# Substitutions in a minibinder against a response regulator receiver domain

The target was a response regulator receiver domain protein from Planctomycetota.

Target sequence: MSESARKVLILSGDLFFTSSLRSAAESAGFAAEIDAMPNAQRFVPKLASEEYSAVVIDLESPGLDVSKVIEALPAEPRPRTIAFGPHVQVARLEAARQAGCDHVVSRGQISANLATLLTGEA

Starting binder: GRRYLTREEIEEFARVYGEYPDVPPAHFHQIIWDEETEEPLALYIAERATNRVYEAPAEEAQEFQRFRQNVDLNDYDAIDAALRRLVERLRARQ

Co-folded model of the target and the binder:
């Protein structure tokens, strides 16, 4: 059993924003992998075949079913899940909480705090 | 802060979506957000078939975001139809 993978899967096609998130993750000591067109046929095998310490979920991604991400998570070690979206998208943010994401934050919050979200208890 | 993508970023946007197998076939889009307000500043739309990219300014980006707030994000046909109509308007202006 490994202690923890230092790798993050980012499910988001927001090219401009994901470049910023990758930089933040790398500054915190994580390797970041981007899936720009996330869907279950792509991320389920990836989650099964590789170890990630976290999965970052862009709630604005067309075709992304957050419940399918949660269902696909390995049990041990289980990646933490960090979902984000515009703060005004109250219904989508709440749906991500109901699906079981560990952290659900706004775009501004993830931009400012990704390193803490990847490593801390917040 | 940046309002618009550079030429290199536009080309990368079109390339990234063109390389994904089983991608819904007609249009991809990216909203450019103001980092502080989370307001849409622009919308970029790539046609998969041509790799052409169209830029919609803030007013149209905000209108499209309001559409997205009320659509099922799994309804690719509805999203694609909205993007097609916007591209037709943008193309007519150029």
């Amino acid at each position: 059993m490994s202690e923890s993978a230092r790798k993050v899967l980012i499910l988001s096609g927001d090219l401009f924003f994901t470049s910023s998130l990758r930089s933040a993750a790398e500054s915190a000591g994580f390797a970041a992998e981007i899936d720009a067109m996330p869907n279950a046929q792509r991320f389920v095998p990836k989650l099964a075949s590789e170890e990630y310490s976290a999965v970052v979920i862009d709630l604005e991604s067309p075709g992304l079913d957050v419940s399918k991400v949660i269902e696909a998570l390995p049990a041990e070690p289980r990646p933490r899940t960090i979902a984000f979206g515009p703060h005004v998208q109250v219904a989508r943010l709440e749906a991500a909480r109901q699906a079981g994401c560990d952290h659900v934050v706004s775009r501004g919050q993830i931009s400012a705090n990704l390193a803490t979200l990847l490593t801390g208890e917040a | 802060g940046r309002r618009y993508l550079t030429r290199e970023e536009i080309e990368e946007f079109a390339r990234v979506y063109g390389e994904y197998p089983d991608v819904p076939p007609a249009h991809f889009h990216q909203i450019i957000w103001d980092e502080e307000t989370e307001e849409p500043l622009a919308l970029y739309i790539a046609e998969r078939a041509t790799n052409r990219v169209y830029e919609a300014p803030a007013e149209e980006a905000q209108e499209f975001q309001r559409f997205r707030q009320n659509v099922d994000l799994n309804d690719y046909d509805a999203i694609d139809a909205a993007l097609r109509r916007l591209v037709e308007r943008l193309r007519a202006r150029q």

None of these binders was made or assayed, so every structure and binding effect described here is a prediction.

## Variant 1

V23Q/L73I gave a predicted loss against the starting design, which remained the baseline. Binder Val23 had packed against target Met37, but the polar glutamine found no lasting partner. Binder Leu73 had rested on target Glu60 and Arg92 and formed a main-chain hydrogen bond with Gly63; isoleucine only packed against Gly63. Either loop substitution could have been responsible.

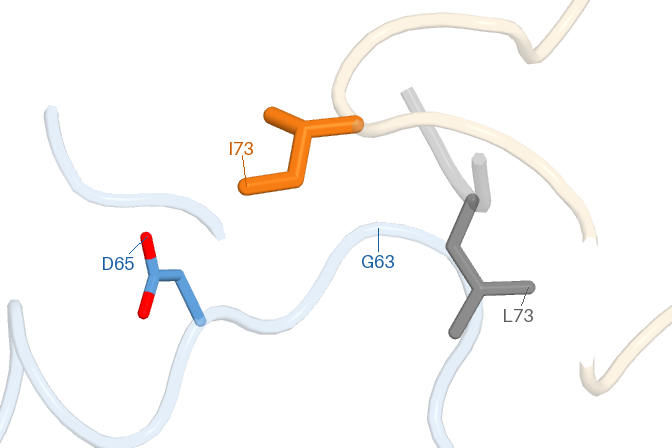
L73I near target Gly63 and Asp65, with the old binder laid onto the new pose, the old side chain gray, the new one orange and target residues blue. Only one of the repeated predictions is pictured each time, with dashes for its possible hydrogen bonds; the text goes by what most predictions agree on, which may be fewer bonds.

## Variant 2

E38I/Y76F produced a large predicted loss and was dropped. The complex could not be modelled reliably, so only the old contacts offered clues. Binder Glu38 had hydrogen-bonded to target His87 and to the backbone of His87, Arg107 and Gly108, which an isoleucine side chain cannot do. Binder Tyr76 had packed on target Pro62 and Gly63, something phenylalanine might still manage, making the glutamate the likelier cause.

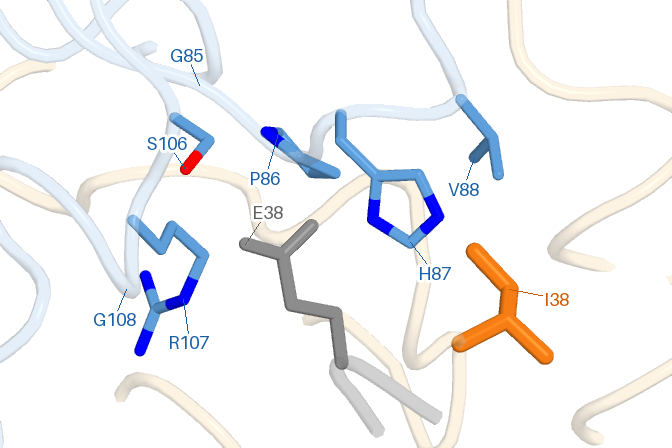
E38I, laid onto the earlier design's pose, near target His87, Arg107 and Gly108.

## Variant 3

H29Y/R68K brought a predicted gain and became the baseline. On the binder's first strand, Tyr29 packed against target Pro62, which histidine had only grazed. In its second helix, Lys68 kept the arginine's salt bridge to target Glu60 without the close approach of like charges at target Arg92. Better packing, less repulsion or both may have helped.

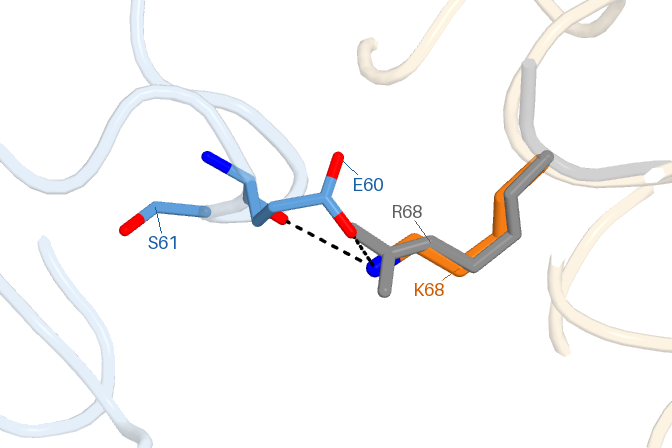
R68K beside target Glu60 and Ser61.

## Variant 4

P24G/W33F was set aside after a large predicted loss. Binder Trp33 had spanned target Pro86 and Arg107, whereas the smaller phenylalanine reached only Arg107. Binder Pro24 had made no stable contact, but glycine may have loosened its loop. Binder Lys68 also lost its hydrogen bond to the backbone of target Glu60.

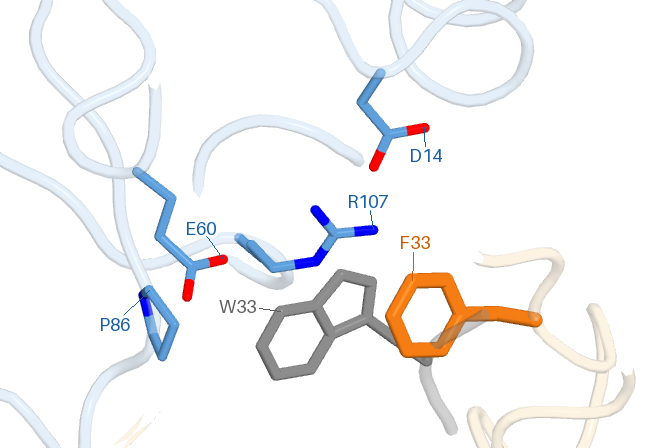
W33F among target Glu60, Pro86 and Arg107.

## Variant 5

F13L/E38T/Q69K also led to a large predicted loss, leaving the baseline unchanged. Binder Thr38, shorter and uncharged, hardly reached target His87 and made none of the glutamate's hydrogen bonds. Binder Lys69 gave up the glutamine's packing on target Gln89, while Leu13 still met target Leu15 as phenylalanine had. The missing hydrogen bonds were the leading suspect.

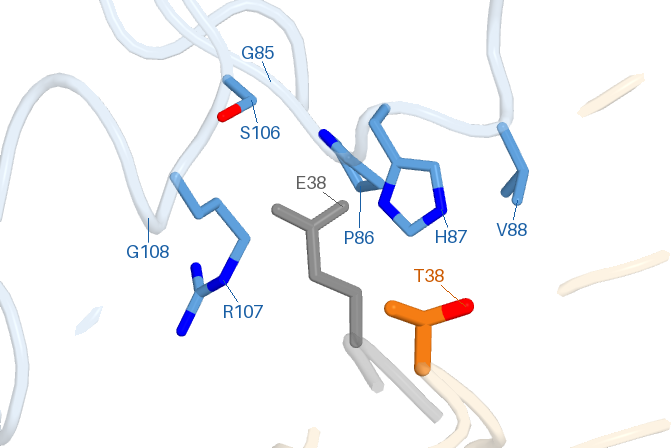
E38T near target His87, Val88, Arg107 and Gly108.

## Variant 6

With E35L/E38D/L73V the predicted loss was again large, and the baseline stood. Binder Asp38 kept the charge and the bonds to target His87 but, one methylene shorter, missed the backbone of Arg107 and Gly108. Binder Val73 retained its main-chain bond to target Gly63 but no longer packed on Glu60 or Arg92. A new contact between binder Leu35 and target Arg107 evidently did not compensate.

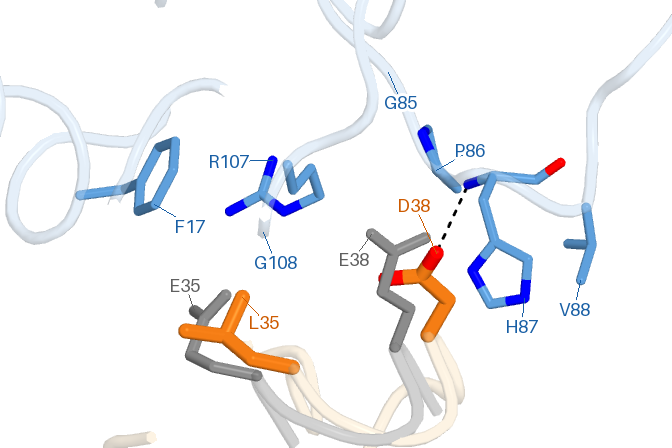
E38D and E35L near target His87, Arg107 and Gly108.

## Variant 7

F13L/N74V came out as a predicted loss and was not kept. Binder residue 13 stayed against target Leu15, while residue 74 moved from target Gly63 to Asp65, placing a nonpolar valine beside a carboxylate. The milder outcome suggested that F13L alone had not caused the large loss in variant 5.

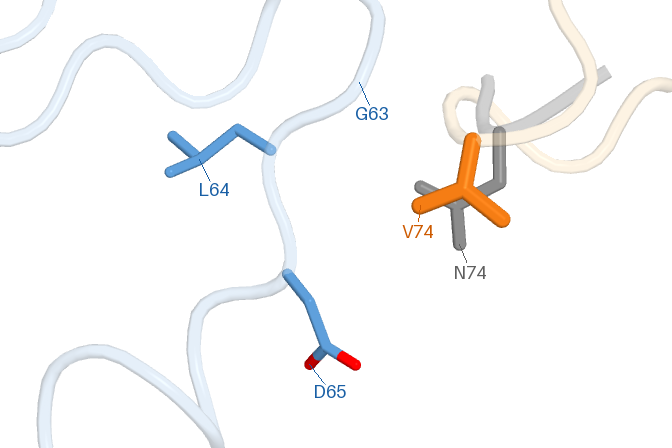
N74V beside target Gly63, Leu64 and Asp65.

## Variant 8

E38N/L73E was rejected with a large predicted loss. No trustworthy binding pose emerged. Asparagine lacked the reach and charge of binder Glu38, and a glutamate replacing binder Leu73 would have put negative charge near target Glu60. Both explanations were plausible, but neither could be checked structurally.

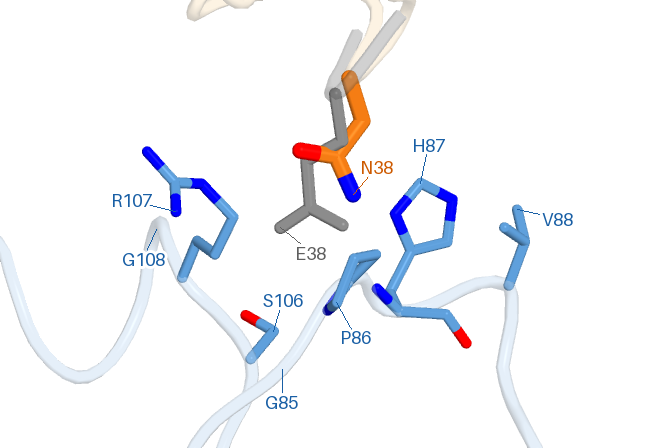
E38N, laid onto the earlier design's pose, near target His87, Arg107 and Gly108.

## Variant 9

W33Y/N74T yielded a predicted gain and was carried forward. Binder Tyr33 kept the tryptophan's packing on target Pro86 and Arg107 and added a hydrogen bond to Glu60. Since phenylalanine had made no such bond and missed Pro86, the hydroxyl probably helped seat the ring. Binder Thr74 stayed on target Gly63, and Tyr76 acquired a hydrogen bond to target Asn39. The contributions of the two substitutions were not separated.

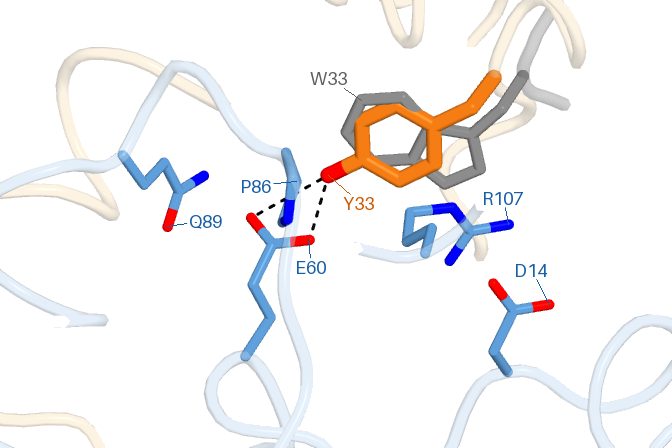
W33Y among target Glu60, Pro86 and Arg107.

## Variant 10

A predicted loss followed Q69N/V71A, so variant 9 remained the baseline. Binder Asn69 preserved the glutamine's packing on target Gln89 and its main-chain bond to Arg92. Binder Ala71, however, lost the main-chain bond that valine had made to the same arginine. The valine side chain may have helped hold that loop in position.

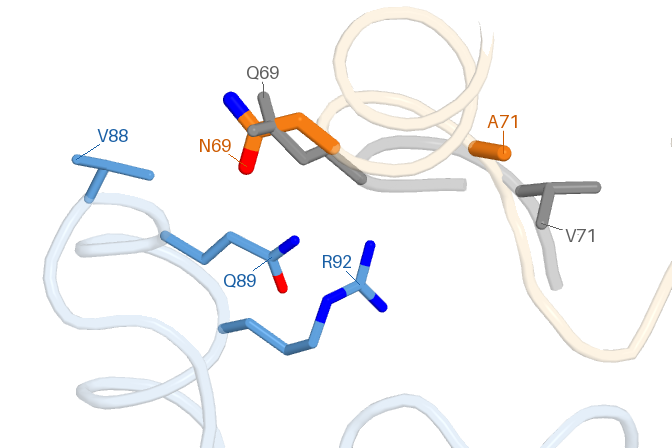
Q69N and V71A near target Gln89 and Arg92.

## Variant 11

Y29H/N70L left predicted binding essentially unchanged and was not adopted. Binder His29 still packed on target Pro62, though without the tyrosine's hydrogen bond to the Glu60 backbone. Binder Asn70 had only brushed target Arg92, and leucine made no persistent contact. Either ring therefore seemed acceptable at position 29 in this background.

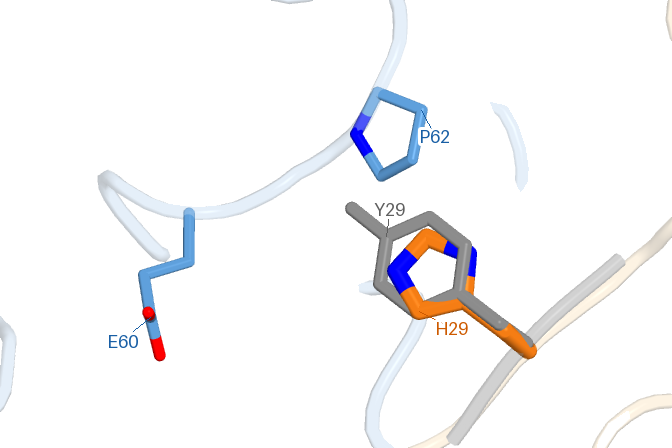
Y29H beside target Glu60 and Pro62.

## Variant 12

E9Y/F28Y resulted in a predicted loss and was discarded. In the binder's first helix, Glu9 had packed on target Phe16; tyrosine packed on both Leu15 and Phe16 and hydrogen-bonded to their backbone. Binder Tyr28 stayed on target Met37. The cost may have lain elsewhere, since binder Gln30, Gln69 and Tyr76 lost hydrogen bonds to target Leu15, Arg92 and Asn39, respectively.

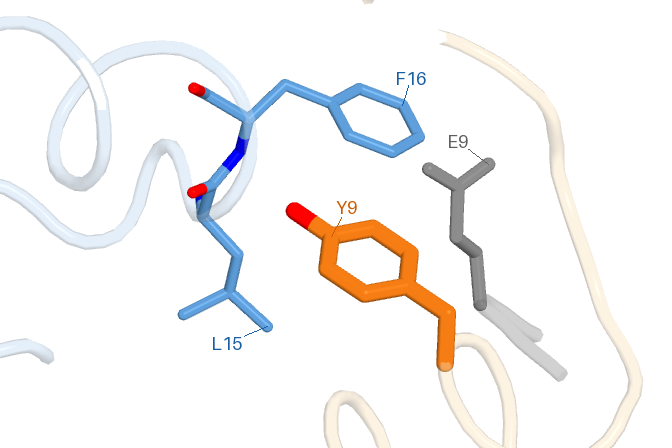
E9Y against target Leu15 and Phe16.

## Variant 13

E9K/F28L likewise gave a predicted loss, and the baseline held. Binder Lys9 hydrogen-bonded to target Ser19 and the Leu15 backbone, but neither it nor binder Leu5 now packed on target Phe16. Binder Leu28 still touched target Met37. The polar bonds may have been poor compensation for reduced coverage of the Phe16 ring.

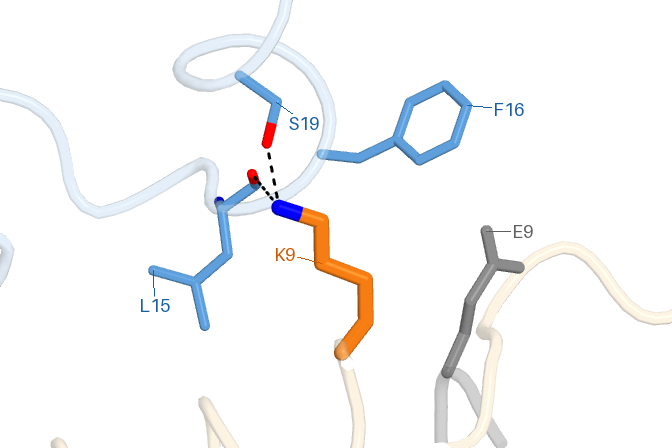
E9K near target Leu15, Phe16 and Ser19.

## Variant 14

A14K/A26K/Q69A became the baseline with a predicted gain. Neither binder lysine engaged the target consistently, nor had the alanines they replaced. Binder Ala69 kept the packing on target Gln89 and the main-chain bond to Arg92, so a long side chain appeared unnecessary. Binder Phe13 and Gln30 gained packing on target Leu15, while Gln30 left Asp14 for the Gly13 backbone. These shifts did not clearly explain the gain.

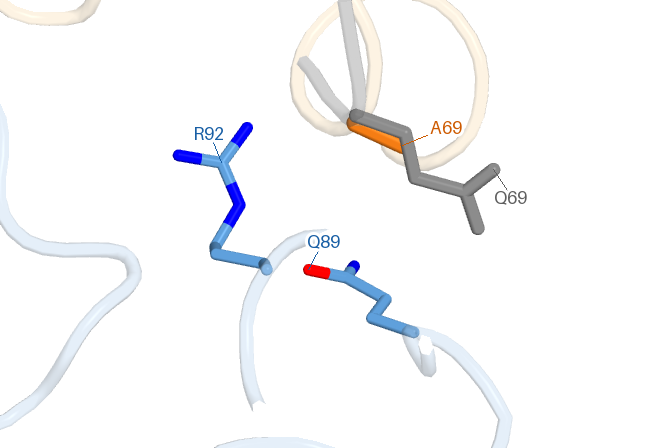
Q69A beside target Gln89 and Arg92.

## Variant 15

A42G/K68N delivered a predicted gain and replaced the baseline. Binder Asn68 gave up all of the lysine's contacts with target Glu60, including the salt bridge, but kept the main-chain bond to Arg92. Binder residue 42, on the second strand, lay clear of the target before and after, and Leu73 added packing on target Ser61. The salt bridge was apparently dispensable, although the contacts left the gain largely unexplained.

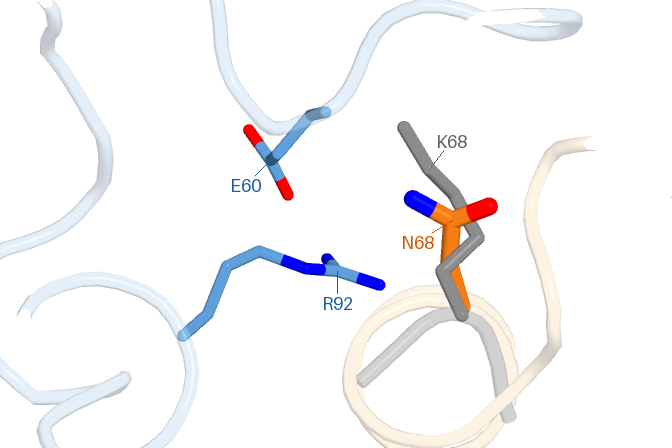
K68N near target Glu60 and Arg92.

## Variant 16

A69L/L73I caused a large predicted loss and was not retained. The bulkier binder Leu69 reached target Val88 but lost its main-chain bond to Arg92. Binder Ile73 kept the leucine's contacts this time and added target Pro62. Farther away, binder Tyr17 lost its hold on target Gly13 and Leu15, and Glu38 its packing on target Arg107, suggesting that the substitutions had shifted the binder's seating.

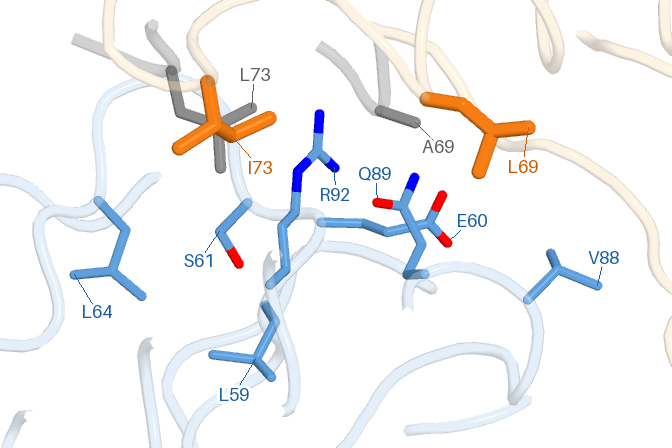
L73I and A69L near target Glu60, Ser61, Val88, Gln89 and Arg92.

## Variant 17

L5V/Q65Y showed a predicted loss, leaving the baseline in place. Binder Val5 still packed on target Phe16, but binder Glu12 no longer did. Binder Gln65 had lightly touched target Glu60, Pro86 and Gln89, whereas tyrosine settled on nothing. Binder Tyr17 again lost target Gly13 and Leu15, a possible indirect cost.

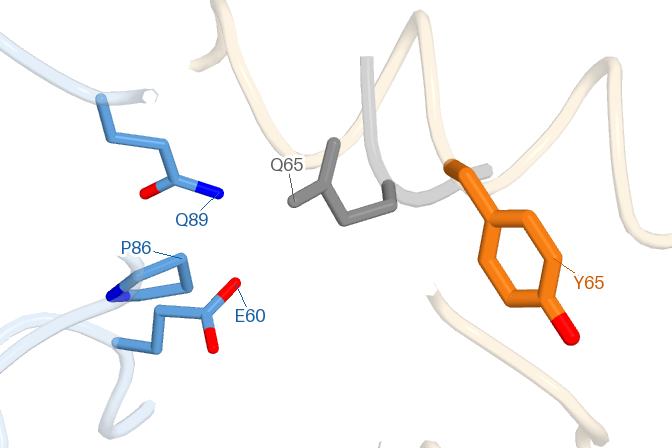
Q65Y near target Glu60, Pro86 and Gln89.

## What the target wants from a binder

Variant 15 was the best design, with a confidently modelled interface and a large predicted gain over the start. It carried A14K/A26K/H29Y/W33Y/A42G/R68N/Q69A/N74T.

Final binder: GRRYLTREEIEEFKRVYGEYPDVPPKHFYQIIYDEETEEPLGLYIAERATNRVYEAPAEEAQEFQRFNANVDLTDYDAIDAALRRLVERLRARQ

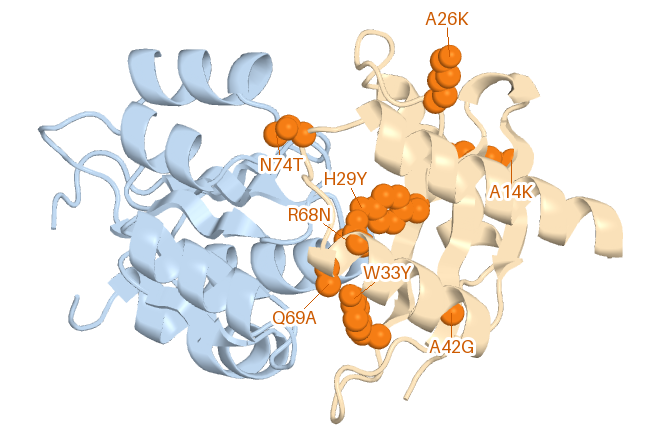
The final complex, with the target pale blue, the binder pale orange and side chains that differ from the start as orange spheres.

The predictions most consistently favored glutamate at binder position 38, long enough to hydrogen-bond to target His87 and the Arg107 and Gly108 backbone. Every replacement, even aspartate, accompanied a large predicted loss, though always alongside other substitutions. They also favored tyrosine at binder position 33, linking target Pro86 and Arg107 to Glu60.

Target Arg92 was held by the binder's main chain, with neutral Asn68, small Ala69 and Val71 the preferred combination. Binder Leu73, Thr74 and Tyr76 suited the neighboring target loop from Glu60 to Gly63, with a ring at binder position 29 against Pro62.

The target's hydrophobic patches called for packing: binder Leu5, Glu9 and Glu12 on Phe16, binder Phe13 and Tyr17 on Leu15, and binder Tyr17, Tyr20, Val23 and Phe28 on Met37. The predictions argued against uncovering these patches, adding bulk at binder position 69 or replacing Leu73, and new local contacts were no guarantee of better predicted binding.